Biochemist: The target is a bacterial EthD family reductase, with this sequence: MSGGKDMFKVSVMYPNVDGARFDYDYYRTSHMNLVREHLGEFGLVKTEVEKGVSGGGEAPAPYIGIGTLYFDSADGYDRGIVRWGSVLRADIPNFTNVSPIRQISEILG

The starting design is a 90-residue minibinder: SEDEDILMNILLLALELIQNGMEPREAVRNAMRRISGEKSPYEKKKLKEYEKDALEVVDALSESGAEFNEENLMRVYNRFVKRLRRRRGQ

Structure prediction before any mutation:
């Protein structure tokens, strides 16, 4: 039973809506560099980018893209977004026309 | 300015809670609790000022009777910030 460091993740999920555009190369490189540059001081330890494939079986993927941000605290993301949200939000049109949905989760194992 | 960006981001965080059914003033307090604490990069005096300002903005939107959405919130926020800039000479 690991009682080590509690880890949290923020799932940034872009809904697969009609007319959605998503530039995965820009997102995984330029945008995530910007994220790491600004959120690193708030406990960001890792980023991942996912391209939606399906919702299971032949169901369409609910999300065209997902960015996952790993934090060493439950509140680091919120503190970072309050400080730098305007900068990060301004970059979104460079890779997508979709507004994301966010969830902060504790990683249980 | 940094303070204005921080205020805007607090309001947007609260708006998400409001749109999920939380009472507007409670949503602001919830947002403030999430960014407060010993690891907060903000001075406690500044946090109190941000909370006061954010409460004033959501109160104004509530009093207007307009829907809580980003467009309406940003309109009230922009009017509030313009007033602050005149008082600070900015």

Where do they meet?

Structural biologist: Mainly along a helical stretch of the target, where hydrophobic Val82 lies among charged Asp78, Arg79, Arg83 and Arg89. The binder covers it with its first two helices and the loop that follows them. All structures and outcomes here come from comparing predicted interfaces, not from measurement.

Biochemist: What does Ile35→Glu do in the binder's second helix?

Structural biologist: Computed binding goes down sharply. Ile35 rests against the target's Asp78, Arg79 and Val82, whereas the glutamate version cannot be placed reliably. A negative charge probably suits neither the nonpolar valine nor the like-charged aspartate.

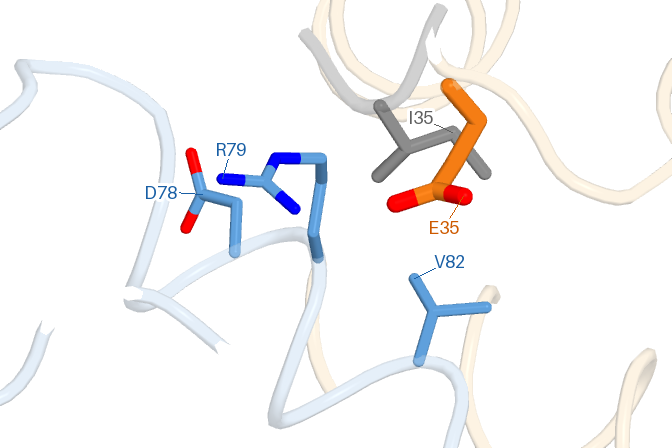
Ile35→Glu, with the old side chain in gray, the new one in orange, and target Asp78, Arg79 and Val82 in blue. In every panel, a dashed line is a polar contact in that particular model; the text goes by what most predictions agree on, which may be fewer bonds.

Biochemist: And Ile10→Met, in the first helix?

Structural biologist: This is expected to be a much weaker binder. Ile10 touches the target's Val82, and with methionine no dependable complex emerges. Both side chains are hydrophobic, so isoleucine's compact, branched shape may be what matters.

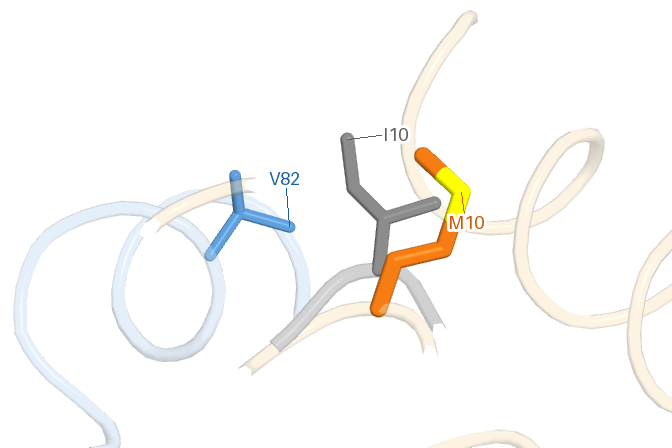
Ile10→Met beside target Val82.

Biochemist: What about Ile6→Gln/Glu16→Tyr, along the same helix?

Structural biologist: The modelled interface deteriorates badly, leaving the binder's position uncertain. Ile6 lies against target Val82 and Arg83, while Glu16 has no consistent partner at this stage. A polar glutamine could spoil the hydrophobic contact, but the two effects cannot be separated.

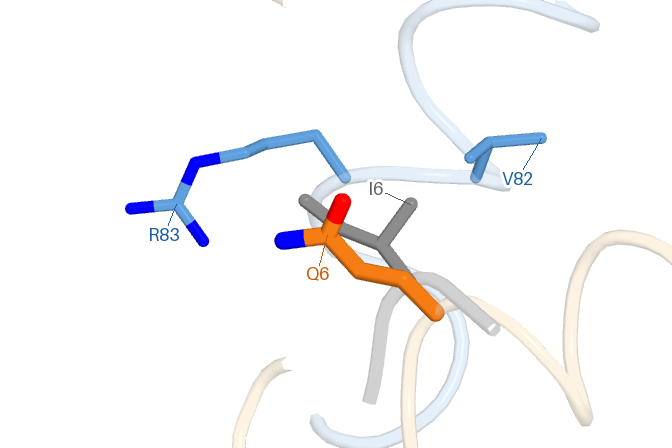
Ile6→Gln with target Val82 and Arg83.

Biochemist: How does Met8→Glu/Ile35→Lys/Tyr42→Thr fare?

Structural biologist: There is a large fall in computed binding, and no clear bound arrangement. In the starting binder, Met8 only grazes target Ser86 and Arg89, but Ile35 and the loop's Tyr42 both cover target Val82. A charged lysine and a short threonine may leave that patch poorly covered, though neither can be singled out.

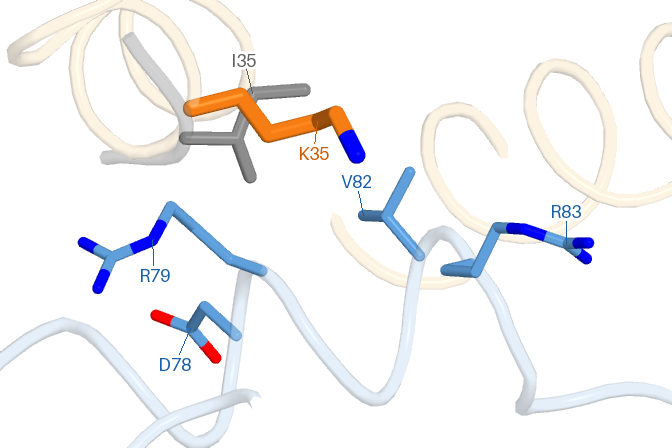
Ile35→Lys, laid onto the earlier design's pose, with target Asp78, Arg79, Val82 and Arg83.

Biochemist: And Ile6→Leu/Met8→Trp/Ser36→Asn?

Structural biologist: That design is expected to be a weaker binder, and its placement is unreliable. Of the original residues, only Ile6 makes substantial contact, with target Val82 and Arg83. Met8 is peripheral, and Ser36 in the loop just brushes target Asp75. Leucine's different branching or tryptophan's bulk could contribute.

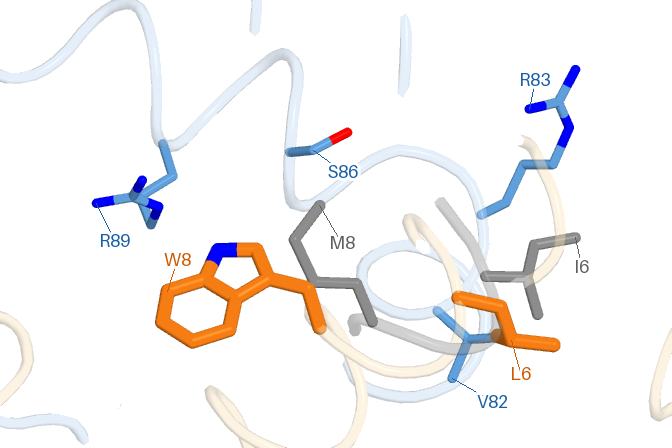
Ile6→Leu/Met8→Trp with target Val82, Arg83, Ser86 and Arg89.

Biochemist: What happens with Asn9→His/Ser40→Gln?

Structural biologist: Computed binding goes down. From the first helix, Asn9 hydrogen-bonds to the target's Arg89 and the backbone of its Ile81 and Val82, while the loop's Ser40 hardly reaches target Arg79. The new contacts are uncertain, but a histidine ring may not reproduce the small amide's bonding geometry.

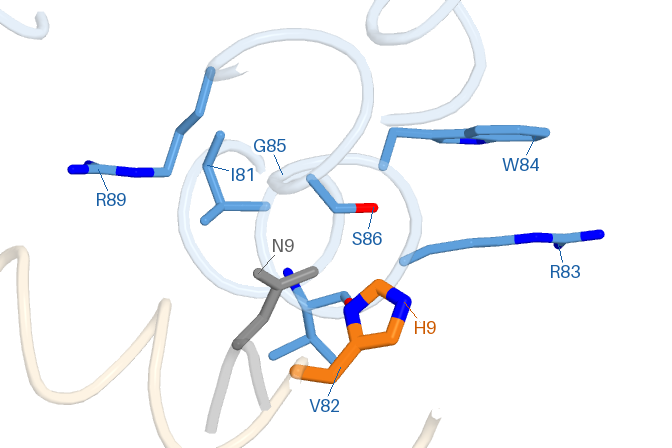
Asn9→His against target residues Ile81 through Ser86 and Arg89.

Biochemist: What about Glu16→Lys/Arg34→Gln?

Structural biologist: The modelled interface deteriorates greatly, with no trustworthy fit. Arg34, in the binder's second helix, forms a salt bridge with target Asp78 that neutral glutamine cannot make. That is a plausible cause, although the charge reversal at position 16 may also count.

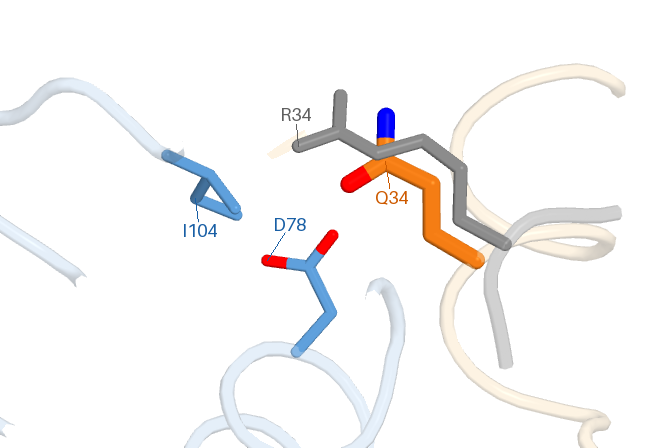
Arg34→Gln, overlaid on the earlier design's pose, with target Asp78 and Ile104.

Biochemist: And Tyr42→Phe in the binder's loop?

Structural biologist: Computed binding goes up substantially, making this the best design so far. Tyrosine touches target Val82 and hydrogen-bonds to the backbone of target Arg79 and Arg83. Phenylalanine gives up those bonds and lies against Val82 and Arg83. Elsewhere, the binder's Ser36 gains a backbone hydrogen bond to Arg79, and its Ile6 loses contact with Val82. The site seems to prefer a plain ring, perhaps because burying a hydroxyl costs more than its bonds repay. Phe42 is carried forward.

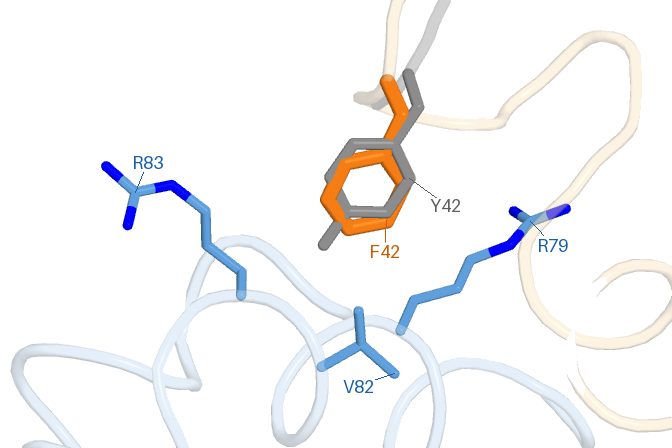
Tyr42→Phe with target Arg79, Val82 and Arg83.

Biochemist: What does Glu43→Pro do next door?

Structural biologist: Computed binding is essentially unchanged. Neither residue has a lasting contact with the target, though the binder's Ile35 picks up one with target Asp78. The loop appears to tolerate proline, but this design is not kept.

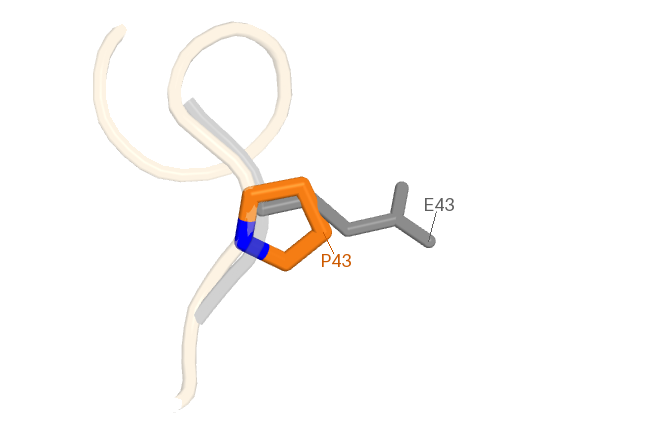
Glu43→Pro, with no target residue close enough to draw.

Biochemist: And Pro41→Leu, in the same loop?

Structural biologist: It is expected to be a far weaker binder. Either residue touches the target's own Phe42. New contacts appear with target Asp78, Arg79 and Ser86, but the binder's Ser36 loses its bond to Arg79, and the binder's Phe42 parts from target Arg83. Proline's rigidity may hold the loop in a useful shape.

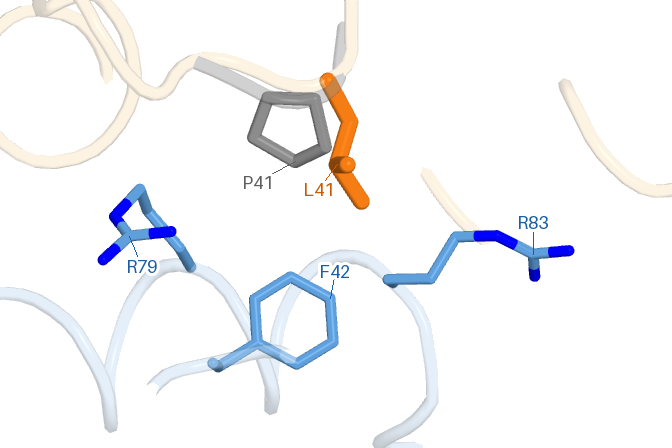
Pro41→Leu with target Phe42, Arg79 and Arg83.

Biochemist: How about Met8→Leu/Lys39→Asp/Arg75→Gly?

Structural biologist: The modelled interface improves, and all three replacements are carried forward. The loop's Lys39 only skims target Arg79, a like charge, whereas Asp39 forms a salt bridge with it. The binder's Pro41 and Phe42 also settle against that arginine. Position 8 stays marginal, and position 75, in the fourth helix, has no steady contact. The new charge pair is an appealing explanation, but this design does not isolate it.

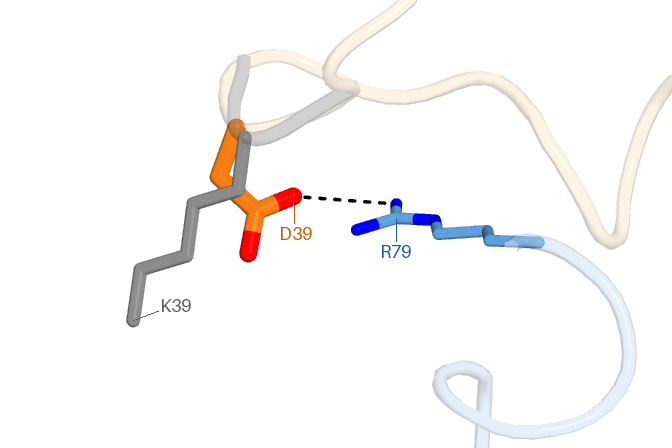
Lys39→Asp beside target Arg79.

Biochemist: What does Asn9→Trp do?

Structural biologist: Computed binding drops steeply. Asn9 nestles against target Val82 and Gly85 while making its hydrogen bonds, and with tryptophan the binder finds no convincing position. The large ring probably cannot fit so close to the target's backbone or replace those bonds.

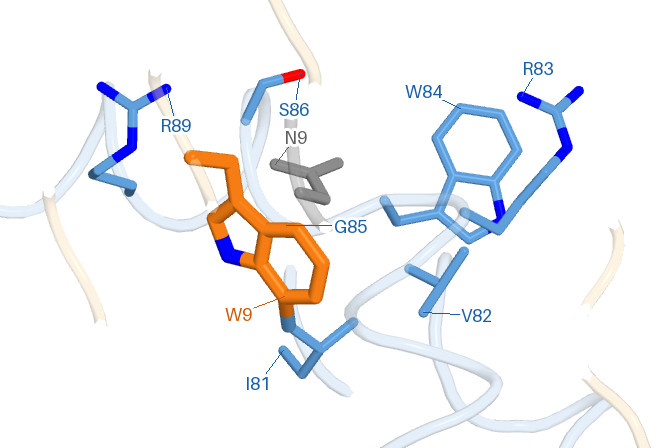
Asn9→Trp against target residues Ile81 through Ser86 and Arg89.

Biochemist: And Ile6→Leu/Gly37→Gln?

Structural biologist: The modelled interface deteriorates severely, and the new contacts cannot be read with confidence. In the best design so far, Ile6 touches target Val82 and Arg83, and Gly37 scarcely meets target Arg79. Leucine may fit poorly, or the loop may need a backbone conformation that favors glycine.

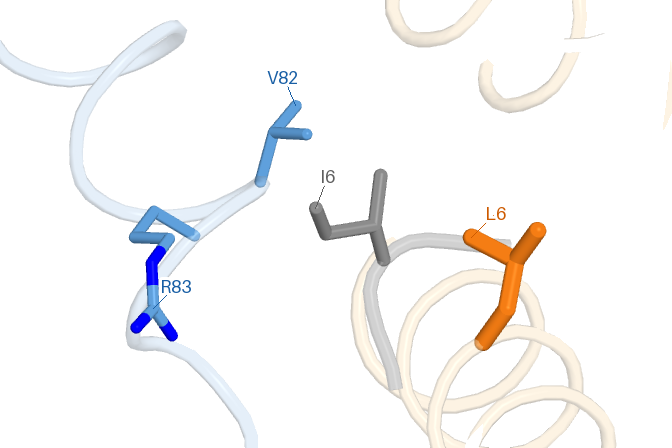
Ile6→Leu with target Val82 and Arg83.

Biochemist: What about Ala31→Val/Glu43→Pro?

Structural biologist: This is expected to be a stronger binder, and both replacements stay. Neither position contacts the target steadily, before or after. The binder's Leu13 gains contact with target Ile81, while its Pro41 loses contact with target Arg79. Since proline alone makes little difference in an earlier design, Val31 may help by adjusting how the second helix packs, but the contacts do not settle the cause.

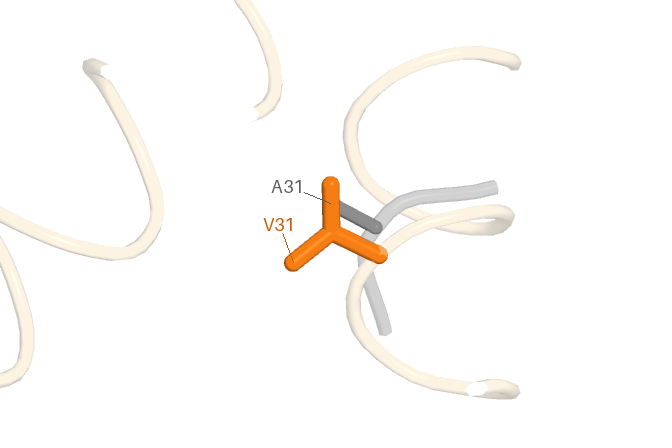
Ala31→Val, with no target residue near enough to show.

Biochemist: How does Ile6→Trp compare?

Structural biologist: Computed binding goes down. Ile6 now touches only Arg83 on the target, and tryptophan reaches Val82 as well, but the binder's Pro41 loses contact with the target's Phe42. The extra bulk may shift the binder at the loop's expense.

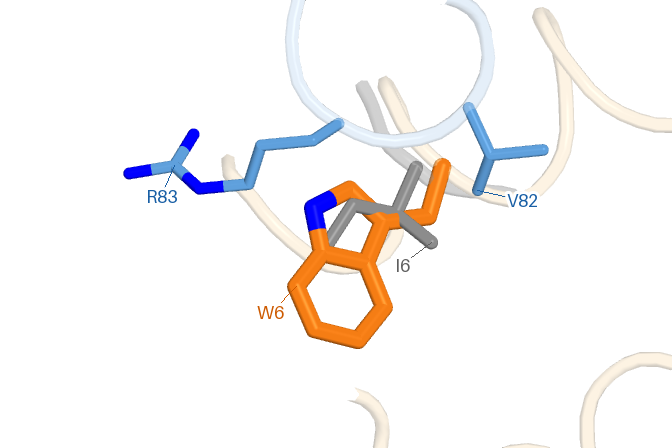
Ile6→Trp with target Val82 and Arg83.

Biochemist: And Arg34→His/Ile35→Trp/Phe42→Gln in the binder?

Structural biologist: A much weaker binder is expected, with no reliable placement. The original three together cover target Asp78, Arg79, Val82 and Arg83. These replacements probably forfeit the salt bridge to Asp78, crowd position 35 and remove an aromatic contact, and any of those could hurt.

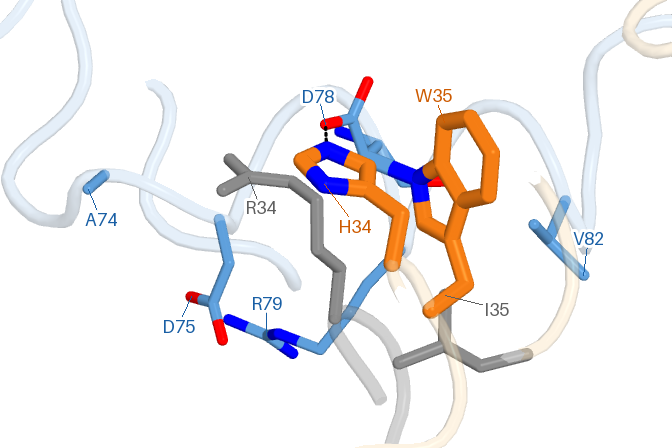
Arg34→His/Ile35→Trp with target Ala74, Asp75, Asp78, Arg79 and Val82.

Biochemist: What does Ile35→Lys do by itself?

Structural biologist: Computed binding falls a long way. Isoleucine's fit against target Asp78, Arg79 and Val82 gives way to an ill-defined complex. Because glutamate does similar damage, the likely problem is putting either charge where a hydrophobic side chain fits.

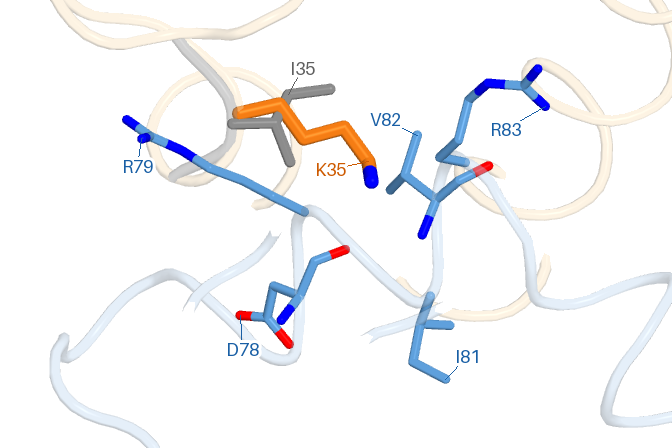
Ile35→Lys, laid onto the earlier design's pose, with target Asp78, Arg79, Ile81, Val82 and Arg83.

Biochemist: What about the binder replacements Asn9→Val/Ser40→Trp/Phe42→Val?

Structural biologist: The modelled interface deteriorates drastically, and the bound arrangement is doubtful. Valine's side chain cannot make Asn9's hydrogen bonds, which now include target Ser86, and it is probably too small to span target Arg79, Val82 and Arg83 as phenylalanine does. Tryptophan also adds bulk near Arg79, so the blame cannot be assigned.

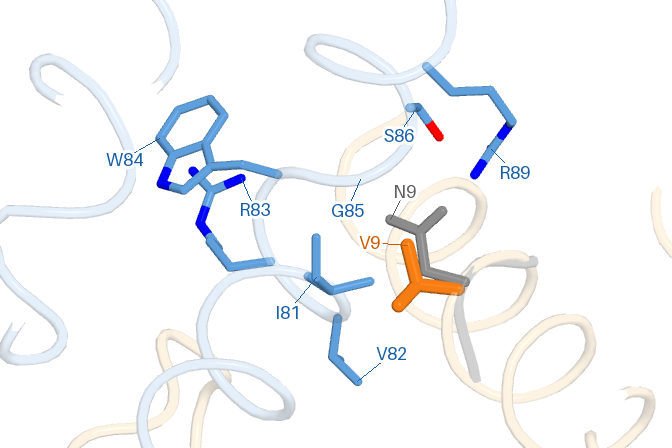
Asn9→Val, overlaid on the earlier design's pose, with target Ile81 through Ser86 and Arg89.

Biochemist: And Asp39→Gly?

Structural biologist: Computed binding stays about level, and Asp39 is retained. The salt bridge with target Arg79 disappears, but the backbone of the binder's Glu38 gains a hydrogen bond to that arginine, which may compensate. The bridge therefore looks dispensable, a reason not to credit it alone for the earlier gain.

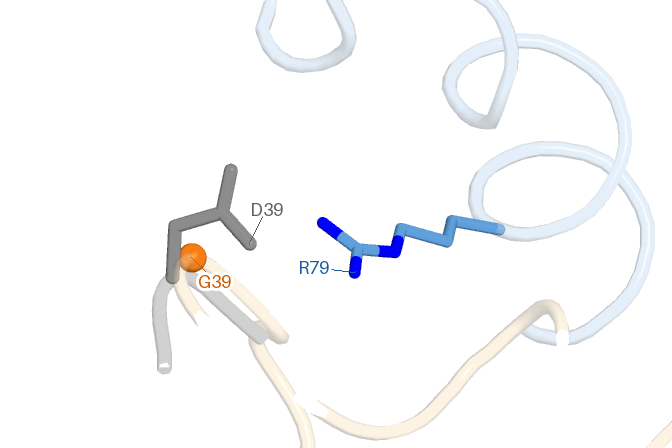
Asp39→Gly beside target Arg79.

Biochemist: Which design is best overall?

Structural biologist: The one carrying Met8→Leu/Ala31→Val/Lys39→Asp/Tyr42→Phe/Glu43→Pro/Arg75→Gly. Its interface is predicted with confidence, and it is expected to be a much stronger binder than the start. Its sequence is: SEDEDILLNILLLALELIQNGMEPREAVRNVMRRISGEDSPFPKKKLKEYEKDALEVVDALSESGAEFNEENLMGVYNRFVKRLRRRRGQ

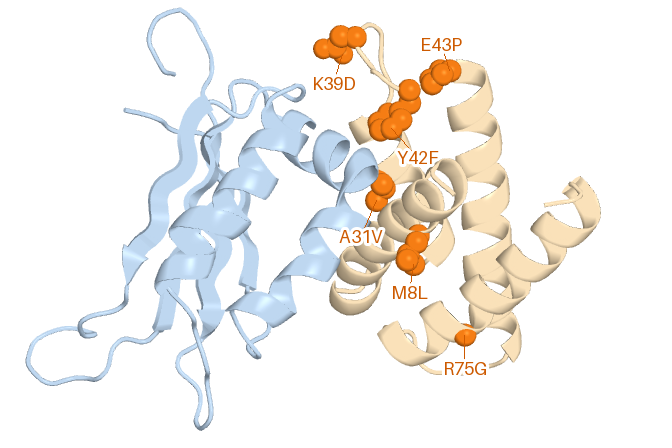
The whole final complex, with the target in pale blue, the binder in pale orange and the side chains that differ from the start as orange spheres.

Biochemist: So what does this target want from a binder?

Structural biologist: The predictions favor a closely fitted hydrophobic cover over the target's Val82 and the neighboring arginines, supplied by the binder's Ile6, Ile10, Ile35 and Phe42. They also favor a small hydrogen-bonding amide at binder position 9, facing the target's backbone and Arg89, and proline at position 41 in the loop.

Around that core, the binder's Glu2, Glu16, Arg34 and Asp39 pair with target Arg83, Arg102, Asp78 and Arg79, respectively. Only the last pair is probed on its own, and there glycine serves about equally well.

The predictions argue against either charge at binder position 35, tryptophan at 6 or 9, methionine at 10, leucine at 41 and a hydroxyl on the ring at 42. At the core, they appear to reward a side chain's fit more than its size.